# Side-chain edits in a minibinder against a TPM domain-containing protein

A lone tryptophan stands out among the leucines, threonines and arginines of the site considered here, on a TPM domain-containing protein from Sphaerotilaceae. An 83-residue minibinder is modelled against this tryptophan and the target's N-terminal helix. None of the binders has been made or assayed, so structures and outcomes alike are predictions.

Target sequence: MTHTLLRTLRHLATGRRAVKRALDATALQRLQQAITASEQGHDGQIRLCVEAALPWRYLRGRASPRDRALTMFAKLRVWDTERNNGVLVYLLLADRAIEVVADRALHRRIAPADWQTLVEAMRGPLHEGRHEQALQTAVATLDGWLRQHFPADPSPARTRDNELPDQVELG

Starting design: GIFEVVVEFIDVMMNPGEDYEDEFESVRNKLKAMSKEDREKIISDAELVIKEAYENGIDYEDEEVMDRMPAIAKLVEVLKELQ

Backbone model:
């Protein structure tokens, strides 16, 4: 009970500018470049989303960071890939929460323990306030998995119509 | 419970309307009906959050924070009056 109240009050006190303090413009550019470079080697899609706090409606409903991450997966159309191999990395700053949401094709190929290892590798840098380092770790790991399971088609006829944006979604 | 009453208070502060005075008195009475220990715990949690926000730097240009922080401060003020 009290833990839920304290959490809610922290979200109310955390503004959108907390994202800017965590990731400046240069950090965002480097993350976008890492995703763009990764796309040269695989036909999957990596999306990053960082939010300062939950919307009030979610707080009133005692929503988890996972609940919000699933909503953002849908809103950012991470499901909209030809091979169902999109993946979202979601950070919620007020909770210091990490969620990784993968579409079914990637999810089936990666063992549950490996997802746990990824999340734990991100926790150290996040605990130290090194938000970009945590996200770069995620991009590098996901890039490796996507290159292994969904290598880029060497054919020049590959369509570009279903690509997702590489820019980090901020909230 | 305690969470629901605090949420109602914050809603009233953030969304003032024609019924504000009646809504405020209603939620103030709910806060008054709590035990002294419960009110003290809410004050402690809210003051901790306010302190953390100041230590991290308040952005006066962040409209969401500037709408919500006064509501938290008002909660503490009202609860202290009820003690």
């Amino acid at each position: 009970m009290t833990h839920t109240l304290l959490r809610t009050l922290r979200h109310l006190a955390t503004g959108r500018r907390a994202v800017k303090r965590a990731l400046d413009a240069t950090a965002l550019q480097r993350l976008q470049q890492a995703i763009t470079a990764s796309e040269q080697g695989h036909d999957g899609q990596i999306r990053l989303c960082v939010e300062a706090a939950l919307p009030w409606r979610y707080l009133r409903g005692r929503a988890s960071p996972r609940d919000r991450a699933l909503t953002m997966f849908a809103k950012l159309r991470v499901w909209d890939t030809e091979r169902n191999n999109g993946v979202l990395v979601y950070l919620l700053l007020a909770d210091r929460a990490i969620e990784v949401v993968a579409d079914r094709a990637l999810h089936r190929r990666i063992a549950p323990a490996d997802w746990q290892t990824l999340v734990e590798a991100m926790r150290g840098p996040l605990h130290e306030g090194r938000h970009e380092q945590a996200l770069q770790t995620a991009v590098a790991t996901l890039d490796g998995w996507l290159r292994q399971h969904f290598p880029a088609d060497p054919s020049p006829a590959r369509t570009r119509d279903n690509e997702l944006p590489d820019q980090v979604e901020l909230g | 419970g305690i969470f629901e009453v605090v949420v109602e208070f914050i809603d009233v502060m953030m969304n003032p309307g024609e019924d504000y005075e009646d809504e405020f008195e209603s939620v103030r009475n709910k806060l008054k009906a709590m035990s002294k220990e419960d009110r003290e715990k809410i004050i402690s949690d809210a003051e901790l959050v306010i302190k953390e926000a100041y230590e991290n730097g308040i952005d006066y240009e962040d409209e969401e924070v500037m709408d919500r922080m006064p509501a938290i401060a008002k909660l503490v003020e009202v609860l202290k009056e009820l003690q």

Binder helix 1 covers target Trp56 and forms salt bridges with target Arg60 and Arg62. Together with helices 3 and 4, it also surrounds the target's N-terminal helix at Leu5, Leu6, Leu9 and Leu12. An acidic binder loop between helices 3 and 4 meets target Gly15, Arg16 and Arg17.

Each round makes one edit to the working design, the best binder so far, and an edit is carried forward only where stated.

## Round 1: Phe3→His

The Phe3→His variant is predicted to bind the target about as well as the starting design. In binder helix 1, Phe3 rests against target Thr4, Thr8 and Arg62. Histidine stays against Thr4 and Arg62 and hydrogen-bonds to Thr8 and Arg62, while binder Asp11 loses its salt bridge to target Arg60. A polar ring seems to suit this polar patch, with gains and losses perhaps cancelling.

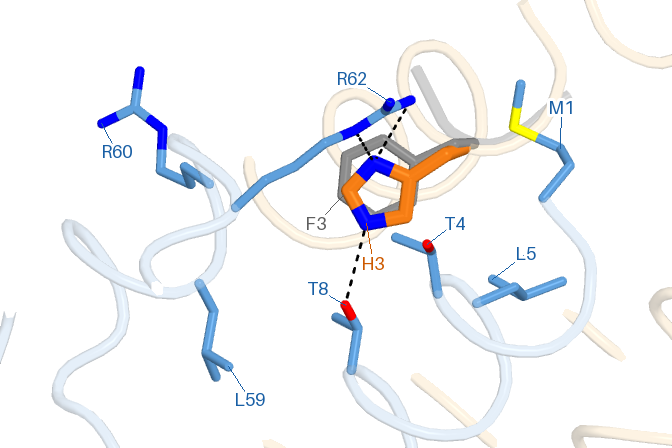
Phe3→His near target Thr4, Thr8 and Arg62, with the old side chain gray, the new one orange and target residues blue. Dashes in these pictures mark polar contacts in a single prediction; only those that persist from model to model count as bonds in the text.

## Round 2: Phe3→Asp

Here Phe3→Asp is examined, and it diminishes predicted binding. Aspartate touches target Thr4 and Leu5 and forms a salt bridge with Arg62, but no longer reaches Thr8. Since histidine is tolerated, a ring spanning the patch probably matters more than a complementary charge.

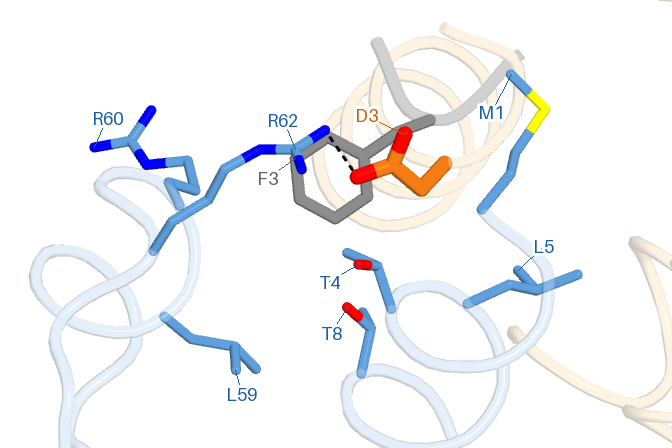
Phe3→Asp beside target Thr4, Leu5, Thr8 and Arg62.

## Round 3: Glu64→Gln

The modelled complex with the Glu64→Gln variant is about as tight as that with the working design. Glu64, in binder helix 4, pairs with target Arg16, whereas neutral glutamine makes no lasting contact. The salt bridge apparently adds little, as is common when water competes for both charges.

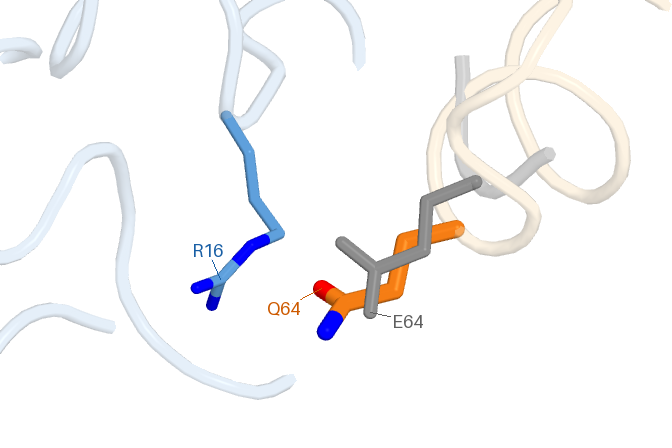
Glu64→Gln beside target Arg16.

## Round 4: Lys41→Gln

The predicted affinity with Lys41→Gln roughly equals that of the working design. In binder helix 3, lysine and glutamine both lie against target Thr2, suggesting that this contact at the tip of the target helix needs no positive charge.

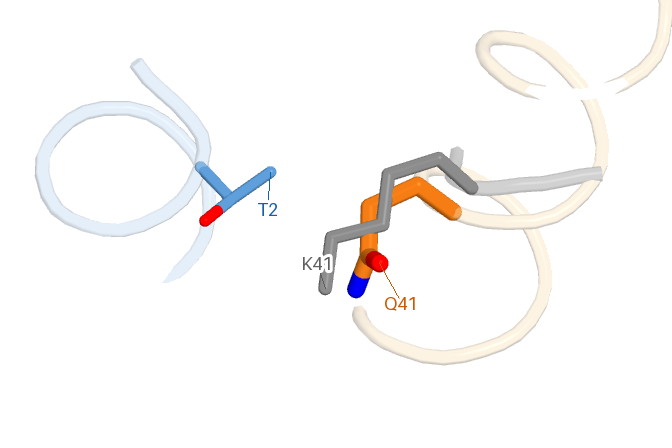
Lys41→Gln beside target Thr2.

## Round 5: Val6→Tyr

Val6→Tyr is predicted to be unfavorable for binding. Val6, in binder helix 1, makes a nonpolar contact with target Leu5. Tyrosine keeps it and adds a hydrogen bond to target Thr8, but binder Arg68 loses its bond to the backbone of target Leu12. The larger ring may nudge the target helix out of its preferred seat.

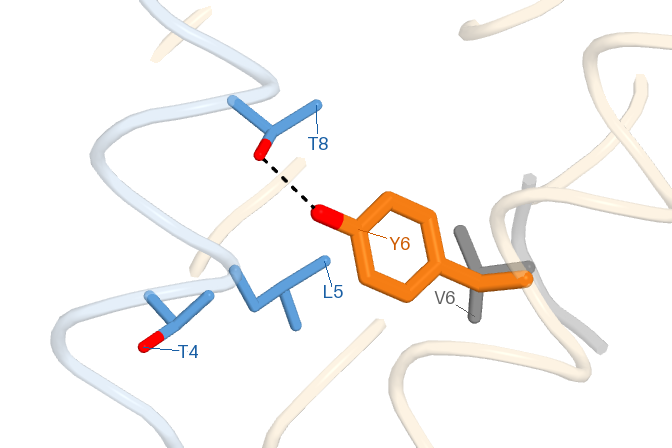
Val6→Tyr with target Thr4, Leu5 and Thr8.

## Round 6: Ile10→Met

Given Ile10→Met, the variant is expected to surpass the working design in binding. From binder helix 1, both side chains touch target Leu12 and Trp56. Elsewhere, binder Asp59 gains a salt bridge with target Arg21, and binder Glu64 a hydrogen bond to the backbone of target Arg16. The unchanged local partners do not explain the gain, though flexible, unbranched methionine may fit the tryptophan more comfortably. Met10 is carried forward.

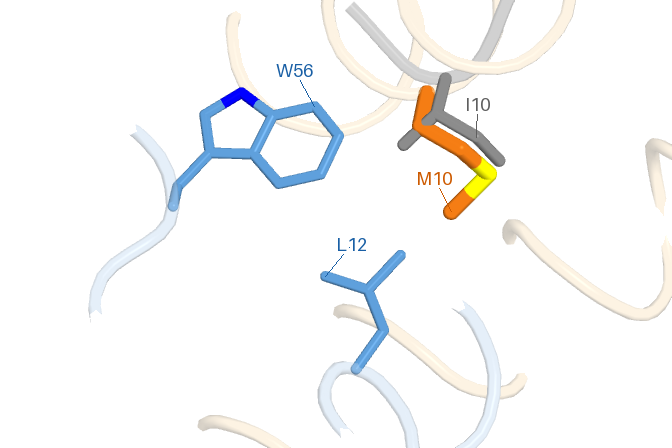
Ile10→Met with target Leu12 and Trp56.

## Round 7: Val7→Tyr

The Val7→Tyr variant is predicted to bind far worse than the working design. Val7, in binder helix 1, sits against target Trp56 and Arg60. Tyrosine retains both and hydrogen-bonds to target Thr8 and the Leu59 backbone. However, binder Asp11 loses its packing against Trp56 and its salt bridge with Arg60, and binder Asp59 parts from target Arg21. The ring seems to crowd an arrangement worth more than its new bonds.

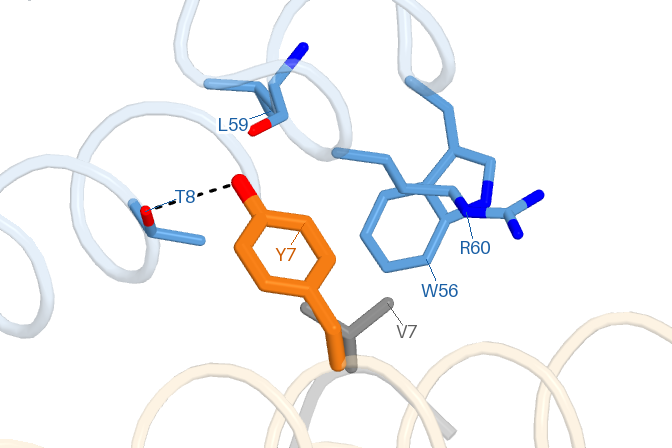
Val7→Tyr among target Thr8, Trp56, Leu59 and Arg60.

## Round 8: Asp62→Leu

Here Asp62→Leu is examined, and it greatly diminishes predicted binding. In the binder loop, Asp62 lies against target Gly15 and Arg17 and hydrogen-bonds to the backbone of Arg16 and Arg17. Leucine, whose side chain cannot accept such bonds, keeps only the packing against Arg17. Depriving the target backbone of a polar partner is the likely cost.

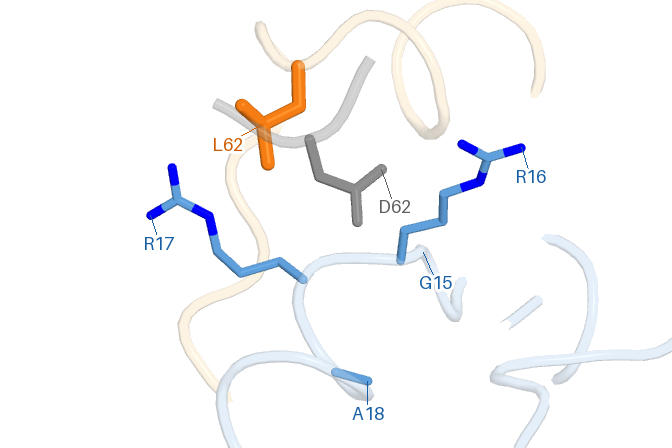
Asp62→Leu with target Gly15, Arg16, Arg17 and Ala18.

## Round 9: Lys41→Phe

The complex with the Lys41→Phe variant is computed to be about as tight as that with the working design. In the current model, binder Lys41 has no persistent target contact, and phenylalanine finds none either. As with glutamine, the position appears peripheral.

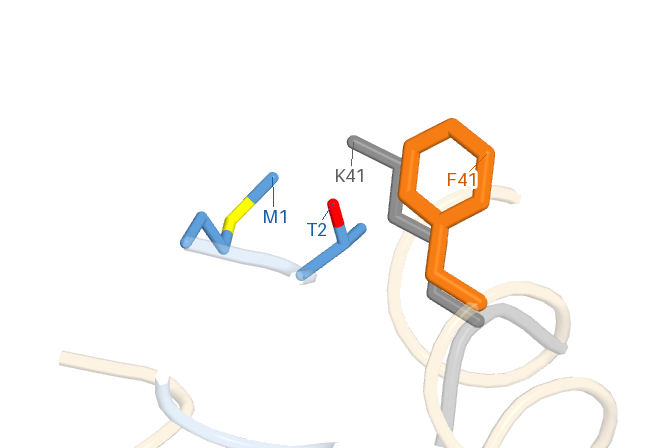
Lys41→Phe near target Met1 and Thr2.

## Round 10: Asp59→Lys

The predicted affinity with Asp59→Lys trails that of the working design. Asp59, in the binder loop, forms salt bridges with target Arg17 and Arg21. Lysine makes no stable contact, and binder Glu61 also loses its salt bridge with Arg17. A positive charge is plausibly repelled by these arginines, on top of the loss of aspartate's own interactions.

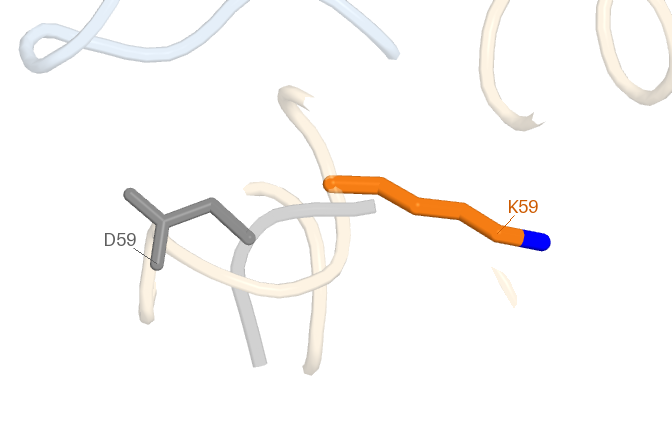
Asp59→Lys, with the old binder laid onto the new pose and no target residue near enough to draw.

## Round 11: Ala46→Met

Ala46→Met is predicted to be strongly unfavorable for binding. Ala46, in binder helix 3, only grazes target Leu9, whereas methionine presses against it. Binder Arg68 and Ile72 gain target contacts, while binder Glu61 loses its packing against target Arg17. These changes do not explain so large a setback; possibly Leu9 needs the room that alanine leaves.

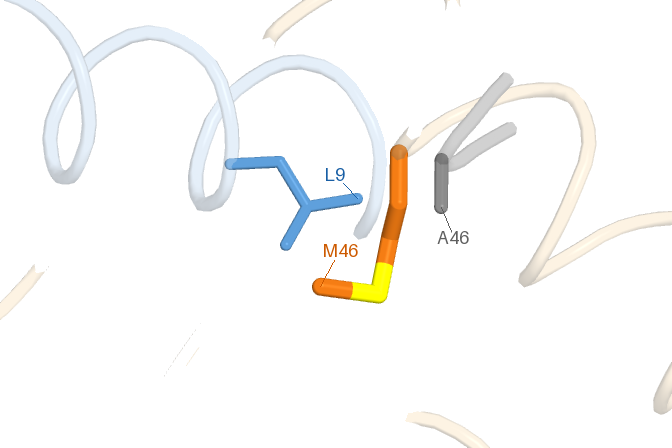
Ala46→Met beside target Leu9.

## Round 12: Arg68→Asn

Given Arg68→Asn, the variant is expected to bind better than the working design. Arg68, in binder helix 4, at this stage only leans on target Leu12. Asparagine keeps that contact and hydrogen-bonds to the Leu12 backbone. The backbones of binder Asn56 and Gly57 gain bonds to target Arg21 and Arg17, respectively. Binder Asp59 now meets target Gly15 but loses both salt bridges, and binder Met10 leaves Leu12. A short, neutral amide may let the binder settle better against this arginine-rich stretch. Asn68 joins Met10 in the working design.

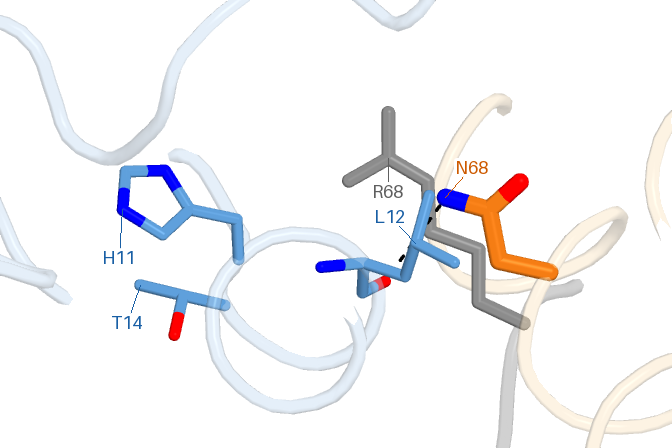
Arg68→Asn with target His11, Leu12 and Thr14.

## Round 13: Asp62→Tyr

The Asp62→Tyr variant is predicted to bind the target much worse. Binder Asp62 touches target Gly15 and bonds to the Arg16 backbone, while tyrosine holds no steady contact. The bonds newly made by binder Asn56 and Gly57 also disappear. Together with leucine, this suggests that the loop needs a small hydrogen-bond acceptor here.

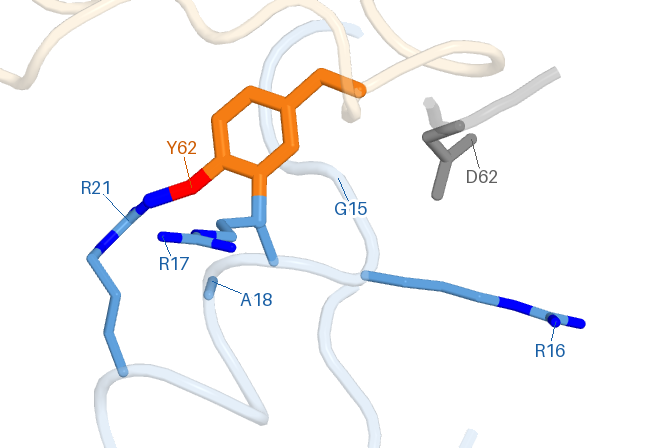
Asp62→Tyr near target Gly15, Arg16, Arg17 and Arg21.

## Round 14: Asp45→Glu

Here Asp45→Glu is examined, and it leaves predicted binding essentially unaffected. Asp45, in binder helix 3, lies against target Leu6. The longer glutamate also reaches target Thr2, but binder Leu48 loses touch with Leu6, apparently an even trade.

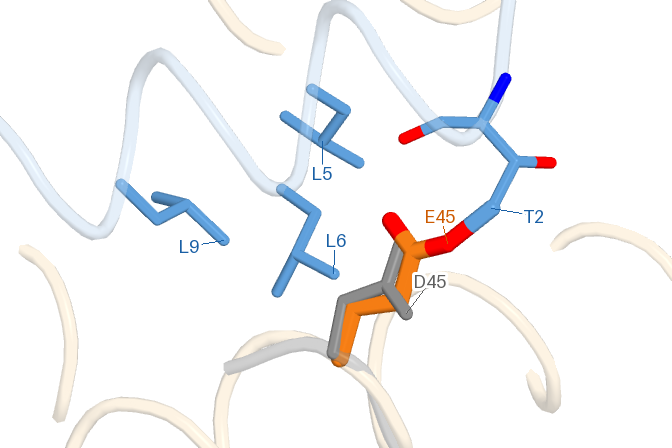
Asp45→Glu with target Thr2, Leu5, Leu6 and Leu9.

## Round 15: Asp59→Leu

The modelled complex with the Asp59→Leu variant is far less tight than that with the working design. Binder Asp59 now rests on target Gly15 and Arg17 and hydrogen-bonds to the backbone of Arg16 and Arg17. Leucine loses all of this, and binder Asn56 and Gly57 lose their bonds too, although other loop residues find new contacts. Since lysine also disengages, aspartate probably anchors the loop, even without its earlier salt bridges.

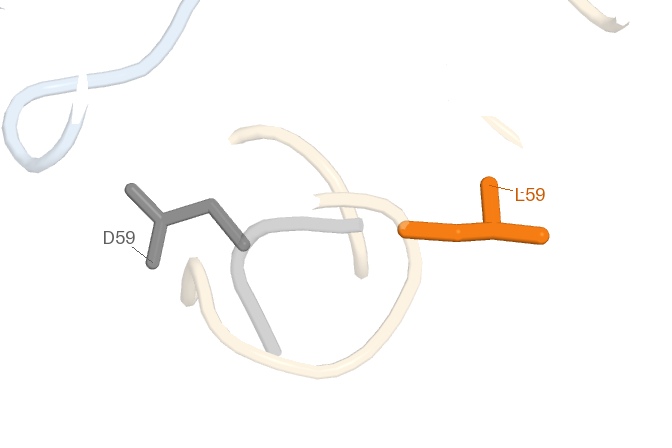
Asp59→Leu, with the old binder superposed on the new pose and no target residue within drawing range.

## Round 16: Val49→Trp

The predicted affinity with Val49→Trp falls far below that of the working design. Val49, in binder helix 3, nestles against target Leu9 and Arg10. The variant cannot be placed reliably on the target, so its contacts are unknown. The indole ring may simply be too large for this space.

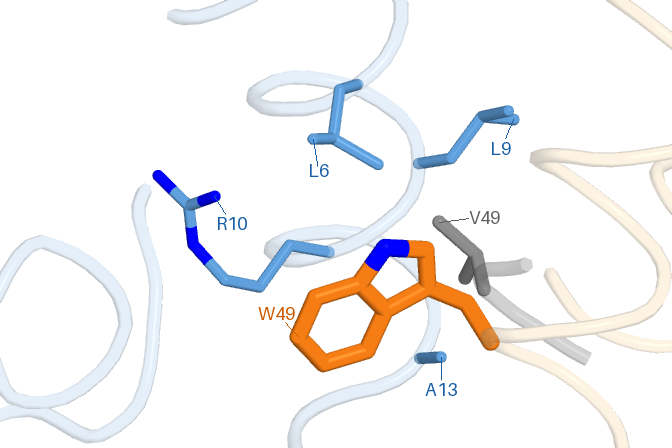
Val49→Trp with target Leu6, Leu9, Arg10 and Ala13.

## Round 17: Ile72→Leu

Ile72→Leu is computed to be unfavorable for binding. In binder helix 4, both isomers touch target Leu9, so the contacts do not account for the difference. Isoleucine's branching may fit this spot more closely.

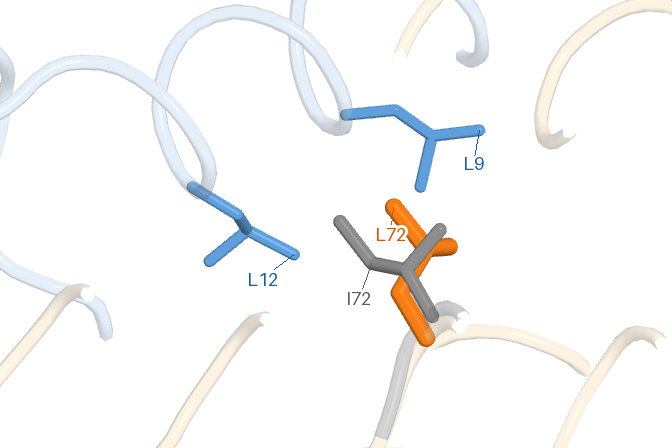
Ile72→Leu with target Leu9 and Leu12.

## The design with Ile10→Met and Arg68→Asn

The best design overall carries Ile10→Met and Arg68→Asn. It is predicted to bind far better than the starting design, and its interface is modelled with confidence.

Final design: GIFEVVVEFMDVMMNPGEDYEDEFESVRNKLKAMSKEDREKIISDAELVIKEAYENGIDYEDEEVMDNMPAIAKLVEVLKELQ

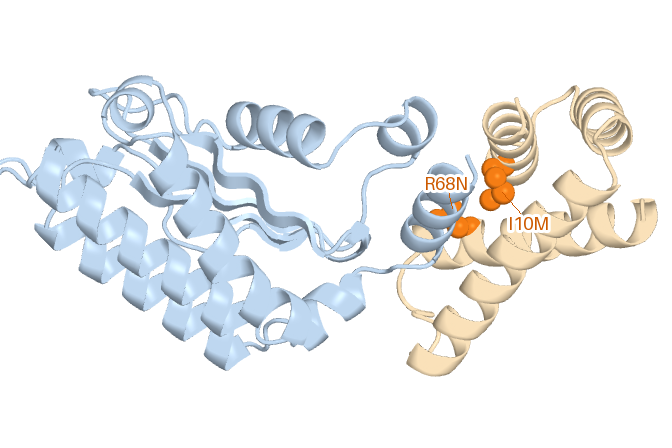
The final complex, with the target pale blue, the binder pale orange, and binder Met10 and Asn68 as orange spheres.

## What the predictions favor

The predictions favor compact nonpolar side chains along the target's N-terminal helix: binder Val6 against target Leu5, and binder Ala46, Val49 and Ile72 around target Leu9. At target Trp56, they favor methionine over isoleucine at binder position 10, alongside Val7 and Asp11. Added bulk at binder positions 6, 7, 46 and 49 is disfavored even where it creates contacts, as is leucine at 72.

Where the target's backbone is available, from Leu12 to Arg17, the models prefer short polar partners: asparagine at binder position 68 and aspartate at 59 and 62. Hydrophobic replacements for either aspartate, or lysine at 59, are best avoided. Binder positions 41, 45 and 64 tolerate the edits tried, and position 3 accepts phenylalanine or histidine more readily than aspartate. Overall, predicted binding seems to depend more on close fit and hydrogen bonds to the target backbone than on additional salt bridges.